Mutating an antibody Fv against a MIP18 family-like protein

The target is a MIP18 family-like domain-containing protein from Thermoprotei: MDGKEKEELKKKIIAVLETIADPEIGIDVYNLGMIYGIDIIDEKHVKIKMTLTTPFCPLANMLPMMVVDELKRKLGIEADIEIVMEPPWTPLMMTEKGRRIFKERYGYDIVEEYKKAQQG

The starting Fv, with heavy (HC) and light (LC) chains each numbered sequentially: VH: EVQLVQSGAEVKKPGSSVKVSCKASGGTFRFFVISWVRQAPGQGLEWMGGINLLFGTANYAQKFQGRVTITADESTSTAYMELSSLRSEDTAVYYCAREPLFKPNKNDQWPSWGQGTLVTVSS VL: NFMLTQPHSVSESPGKTVTISCTRSSGSIEYQLIYWYQQRPGSAPTTVIYRNDFRASGVPDRFSGSIDSSSNSASLTISGLKTEDEADYYCQSPGDGTPALVFGGGTKLTVL

Here is the predicted structure of the unmutated complex.
Amino acid sequence: MDGKEKEELKKKIIAVLETIADPEIGIDVYNLGMIYGIDIIDEKHVKIKMTLTTPFCPLANMLPMMVVDELKRKLGIEADIEIVMEPPWTPLMMTEKGRRIFKERYGYDIVEEYKKAQQG
Amino acid sequence: EVQLVQSGAEVKKPGSSVKVSCKASGGTFRFFVISWVRQAPGQGLEWMGGINLLFGTANYAQKFQGRVTITADESTSTAYMELSSLRSEDTAVYYCAREPLFKPNKNDQWPSWGQGTLVTVSS
Amino acid sequence: NFMLTQPHSVSESPGKTVTISCTRSSGSIEYQLIYWYQQRPGSAPTTVIYRNDFRASGVPDRFSGSIDSSSNSASLTISGLKTEDEADYYCQSPGDGTPALVFGGGTKLTVL
């Protein structure tokens, strides 16, 4: 695949990822910043590095399979998921869109709350 | 330092209720999930339910649905588990455990456990 | 949800290596997060391994965790066994259908 084809496929992958909400948080995995990398192997095979926020959440293990299933269903893509725990996820990894969605949904700015906790 | 201190042992009669407290120190209280896990004498660990303090959402194991209520009070940094309609089979040590939702300041990335609360149900 | 099956007990001599298995009954262990807890008699559990293979602070590097997708299992390996390692060990994973933290049945480790 050439670079232009890869960028177009990557945009489609991201659009699908934006439809996959974390079942507890209710915000999509892409804007939460849980996707650490997308590696396009070919037109039908990709490797996705992703993290989970916490396994003490009783639904945490659903997300990787949701990603695999939705990419297959919507794009015909076979995704290989690599769960990556380093660096640990923090609210600073959210996109600006995710941060805004969080604030609208929960009534406060989690990034600012995290920064306050870092200070003290 | 993360510490979870639970309320003291209790002796209860069948049909009554018990409410166990779990006071957390260290870190920002609402940045955690708190789970309740019990252990009957000579038995393994059994999850009862938990609360995501960031959202205030509680989830319960199906076995305990309708008998257990998990709440939290941010002003006192304390979580509570109340188990109703007690039976002798509810005799166990009840643990709270806490895991951060995300890394705040320190290497606090794994569950910490309270010391346990023995609840004895006898007629 | 699924079950996590552990051997009831294992034993080994000081200085040797022991492996405690944790086998998932249904569904793939691939993409799953596995925790390991140590519990000494009369004490609360403590975390040894979190998120498959990370050690909690203060846990010696002779403790390690691993995942084997072909056998659908996780393992806790303890090398250089010491008598202080005698304890019950539990694996745990989040649920994947209904809300749950699923614990294995526990393994009693004896060091003789």

All structures and outcomes here are computed predictions, with no binding measured.

Q: HC F31, in CDR-H1, rests against target E113 and Y114. What does adding a hydroxyl with F31Y do?

A: Predicted affinity is about the same, so the starting design remains the parent. The tyrosine only grazes target E113, Y114 and A117. Elsewhere, new LC contacts may offset lost HC ones.

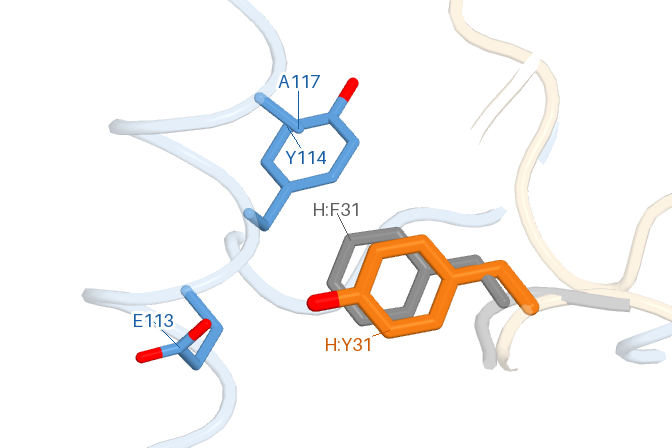
HC F31Y beside target E113, Y114 and A117, with the old side chain gray, the new one orange and target residues blue. Only one of the repeated predictions is pictured each time, with dashes for its possible hydrogen bonds; the text counts only contacts that most of the models share.

Q: HC F102 (CDR-H3) contacts target W89, P91, I110 and Y114, while LC Y31 (CDR-L1) meets target P64, M65, I81 and I83. How does HC F102Y/LC Y31L fare?

A: Predicted binding holds level, and the parent stays. HC Y102 lets go of target I110 and LC L31 of target M65, but both keep their other partners, which may be enough.

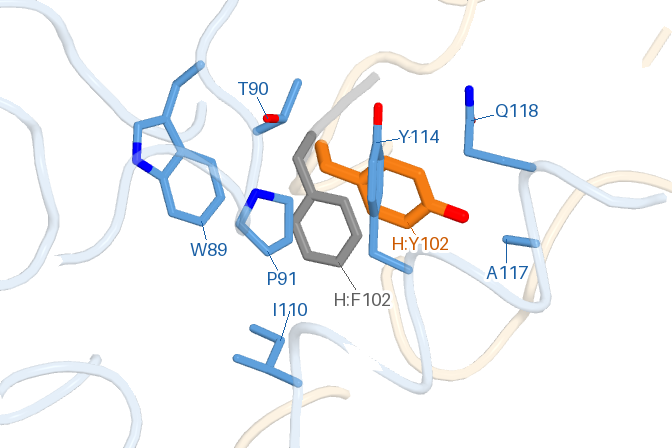
HC F102Y with target W89, P91, I110 and Y114.

Q: LC F54, in CDR-L2, lies against target M85 and E86. What happens with F54Y?

A: There is no clear predicted gain or loss, and the mutation is set aside. The ring keeps target M85 and loses E86, suggesting that the latter contact matters little.

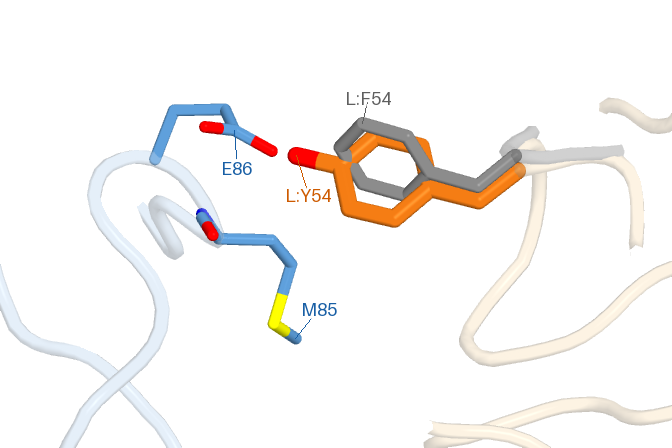
LC F54Y beside target M85 and E86.

Q: LC L33, in CDR-L1, touches target L52 and P55, and its backbone hydrogen-bonds to target N61. What about L33P?

A: By the model, this mutant is about as likely to bind as the parent, which stays. The proline meets target M85 instead, and the binder shifts, bringing HC L101 and F102 against target P55. That rearrangement may compensate for the lost contacts.

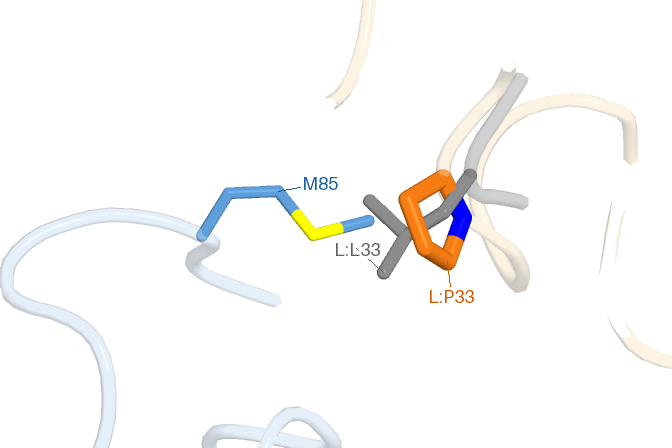
LC L33P near target M85, with the old binder laid onto the new pose.

Q: HC F55, in CDR-H2, sits against target E24, I25 and Y106. What comes of replacing its ring through F55L?

A: Predicted affinity increases, and this mutant becomes the parent. Leucine keeps the same partners, while neighboring HC L54 gains a backbone hydrogen bond to target Y108. A smaller side chain that is still hydrophobic may let the loop settle closer.

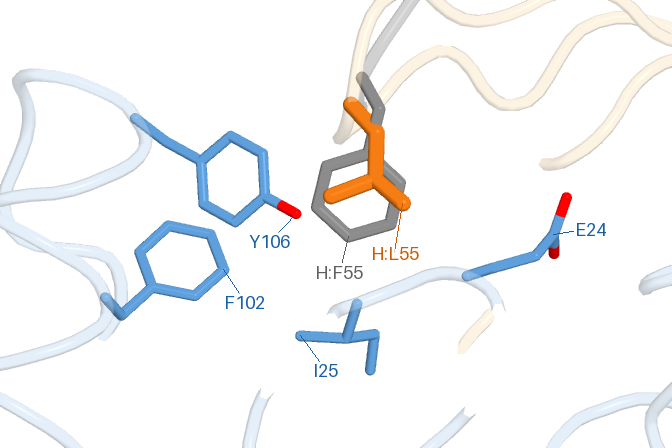
HC F55L among target E24, I25, F102 and Y106.

Q: HC L101 (CDR-H3) contacts target T54, and LC A100 (CDR-L3) just brushes target P58. What does HC L101G/LC A100F do?

A: Predicted binding is weaker, so both mutations are dropped. The phenylalanine leans on target P58, but the glycine hardly reaches target T54, and HC contacts with target F56, P88 and Q118 disappear. Glycine may loosen CDR-H3, or the added ring may displace its neighbors; the pair cannot separate these explanations.

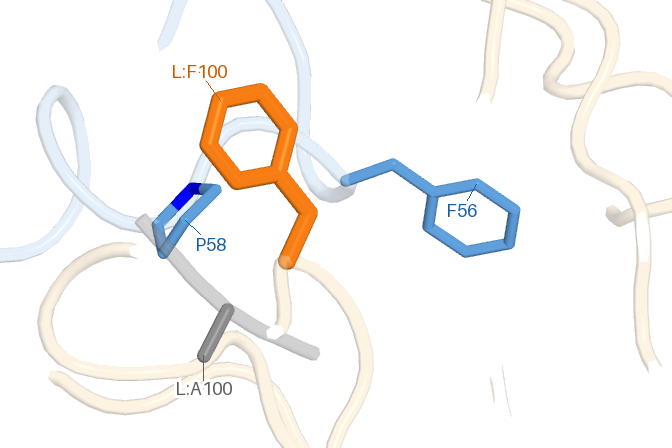
LC A100F beside target F56 and P58.

Q: HC N105, in CDR-H3, touches target Q118, and LC L33 meets target L52 and P55. How does HC N105H/LC L33N compare?

A: Predicted affinity hardly moves, and the parent stands. The histidine skims target Q118 and G120, and the asparagine skims target M85. As with LC L33P, the binder shifts, and fresh HC contacts with target P55 and F56 may balance the losses.

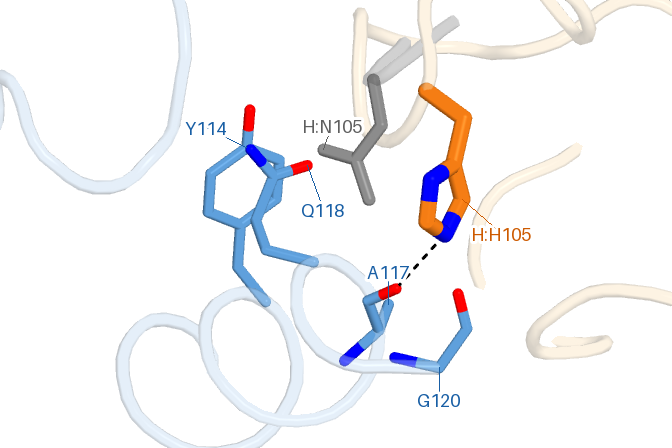
HC N105H near target Q118 and G120.

Q: What if HC N105, next to target Q118, turns hydrophobic through N105L alone?

A: The model sees much the same binding, so the parent is kept. Leucine also contacts target Q118, implying that the asparagine's amide is dispensable.

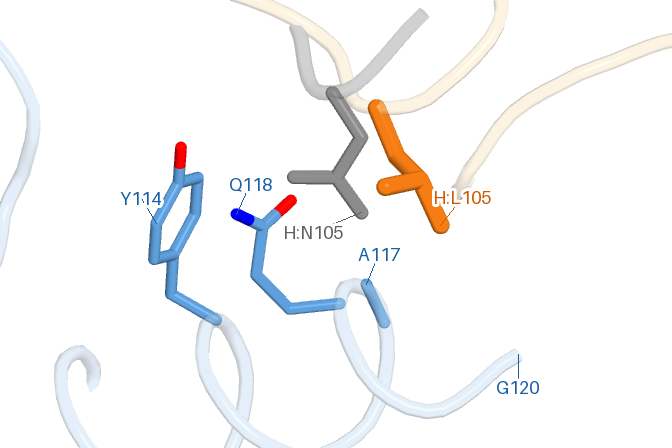
HC N105L near target A117 and Q118.

Q: Neither HC A97 (CDR-H3) nor LC Q92 (CDR-L3) consistently touches the target in this parent. What follows from HC A97S/LC Q92L?

A: Predicted binding is essentially unchanged, and neither is carried forward. The serine makes no lasting contact, while the leucine reaches target F56. Lost HC contacts with target P55, I110 and Q118 may cancel any benefit.

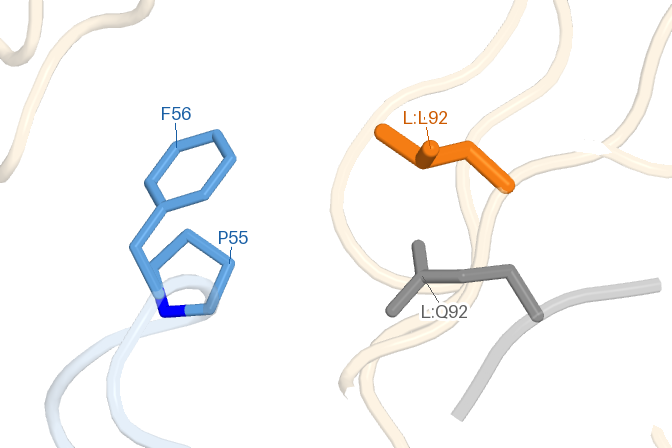
LC Q92L beside target P55 and F56.

Q: In CDR-H3, HC E99 lies against target P55 and F56, and HC F102 against target W89, P91, I110 and Y114. How does HC E99F/F102Y fare?

A: The result is a predicted loss, leaving the parent in place. HC F99 finds no stable partner, and HC Y102 keeps only target P91 and Y114. Since F102Y was tolerated in an earlier pair, a poorly fitting ring at HC 99 is the likelier cause, though no mutant isolates it.

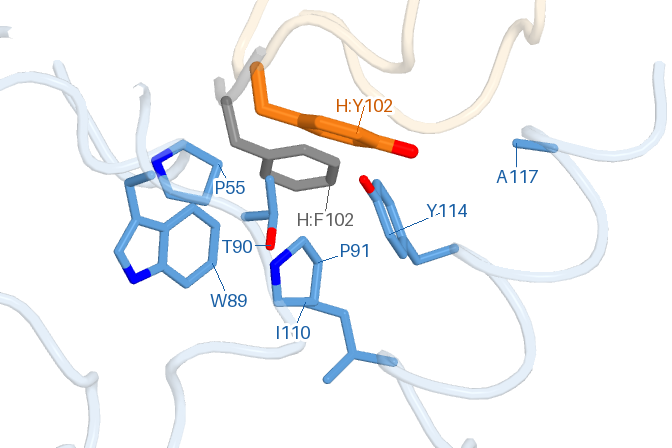
HC F102Y with target W89, P91, I110 and Y114.

Q: HC N105 meets target Q118, and LC Y31 covers target P64, M65, I81 and I83. What does HC N105M/LC Y31F change?

A: Very little in predicted affinity, so the parent carries on. Both new side chains keep those partners. The target patch under LC 31 is hydrophobic and apparently has little use for a hydroxyl.

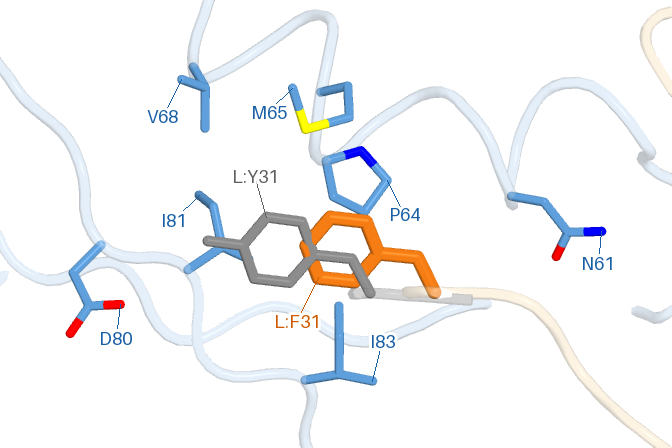
LC Y31F with target P64, M65, I81 and I83.

Q: HC P104 (CDR-H3) has no regular target partner, while LC L101 (CDR-L3) touches target F56. What about HC P104V/LC L101I?

A: Predicted binding is stronger, and both mutations join HC F55L in the new parent. Valine nestles against target Y114 and A117, and isoleucine retains target F56. The added hydrophobic contact with the target helix is a plausible reason, but the mutations arrive together and either could contribute.

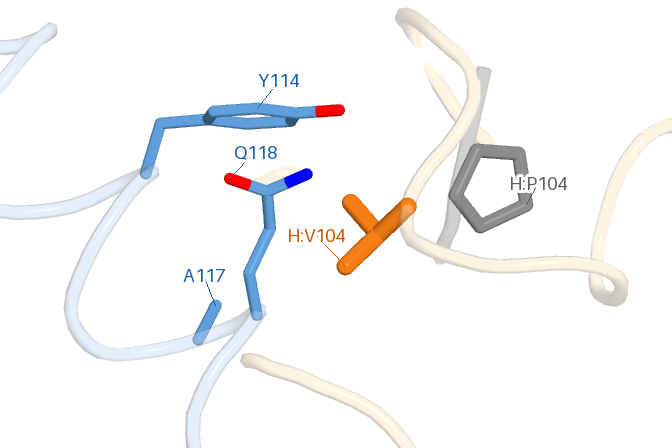
HC P104V beside target Y114, A117 and Q118.

Q: LC Q32, in CDR-L1, lies against target N61 and hydrogen-bonds to it. What does shortening it with Q32S do?

A: Predicted affinity stays level, and the glutamine is retained. Serine loses the bond and only grazes target N61. Gains elsewhere, including a hydrogen bond from HC E99 to the backbone of target F56, may make up the difference.

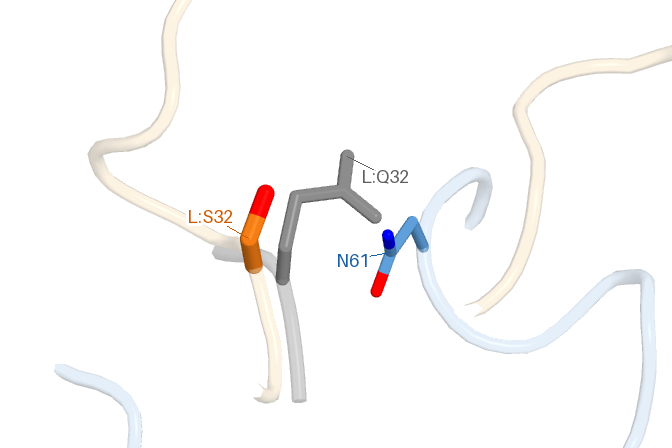
LC Q32S beside target N61.

Q: LC P94, in CDR-L3, rests on target P55 and N61. What happens with P94D?

A: This mutant is less likely to bind, by the model, and is discarded. Aspartate holds neither contact, and HC N59 loses its hydrogen bond to target E24. A charge probably suits this uncharged spot poorly, and the loop may also miss proline's rigidity.

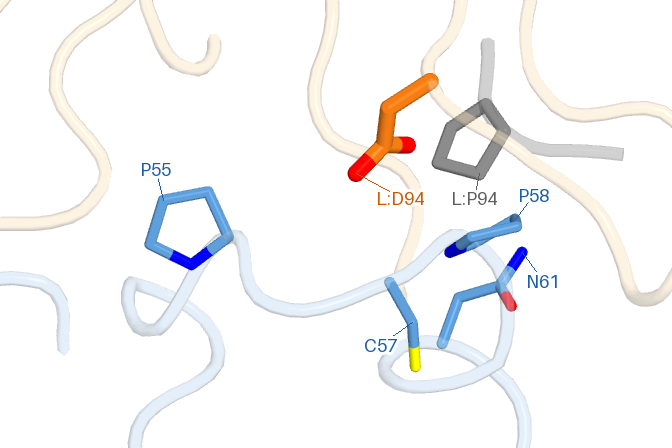
LC P94D with target P55, P58 and N61.

The best design overall carries HC F55L/HC P104V/LC L101I: VH: EVQLVQSGAEVKKPGSSVKVSCKASGGTFRFFVISWVRQAPGQGLEWMGGINLLLGTANYAQKFQGRVTITADESTSTAYMELSSLRSEDTAVYYCAREPLFKVNKNDQWPSWGQGTLVTVSS VL: NFMLTQPHSVSESPGKTVTISCTRSSGSIEYQLIYWYQQRPGSAPTTVIYRNDFRASGVPDRFSGSIDSSSNSASLTISGLKTEDEADYYCQSPGDGTPAIVFGGGTKLTVL

Its predicted binding is far stronger than that of the starting design, though the modelled interface is only moderately certain.

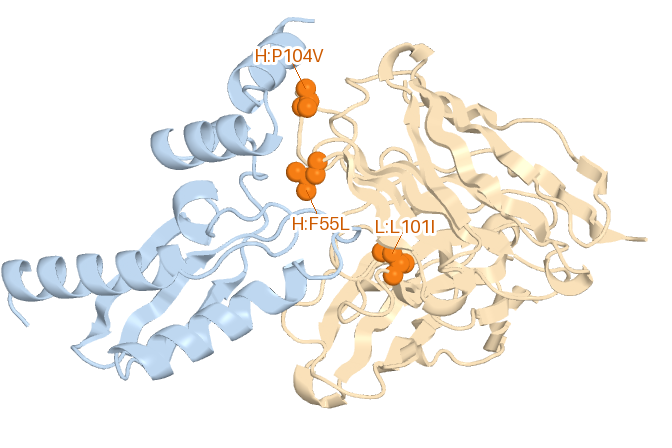
The final complex, with the target pale blue, the binder pale orange and side chains that differ from the start as orange spheres.

The predictions favor a binder that surrounds target P55 and F56 with close-fitting, mostly nonpolar side chains, here HC V33, E99 and P111 and LC Y35, P94 and I101. The charged member, HC E99, also hydrogen-bonds to target T54. Around this center, they favor leucine over phenylalanine at HC 55, against target I25 and Y106, and valine at HC 104, against target Y114 and A117, when paired with isoleucine at LC 101. An aromatic ring at HC 102 covers target W89, P91 and Y114, while a ring or leucine at LC 31 serves the patch around target I81 and I83.

HC 105 appears to accept varied side chains, and the mutations tried at HC 31 and LC 32, 33 and 54 make little predicted difference, although both LC 33 mutants shift the pose. The predictions argue against aspartate at LC 94, glycine at HC 101 combined with phenylalanine at LC 100, and phenylalanine at HC 99 combined with tyrosine at HC 102. Each of these gives up existing contacts with the target loop running from T54 to F56.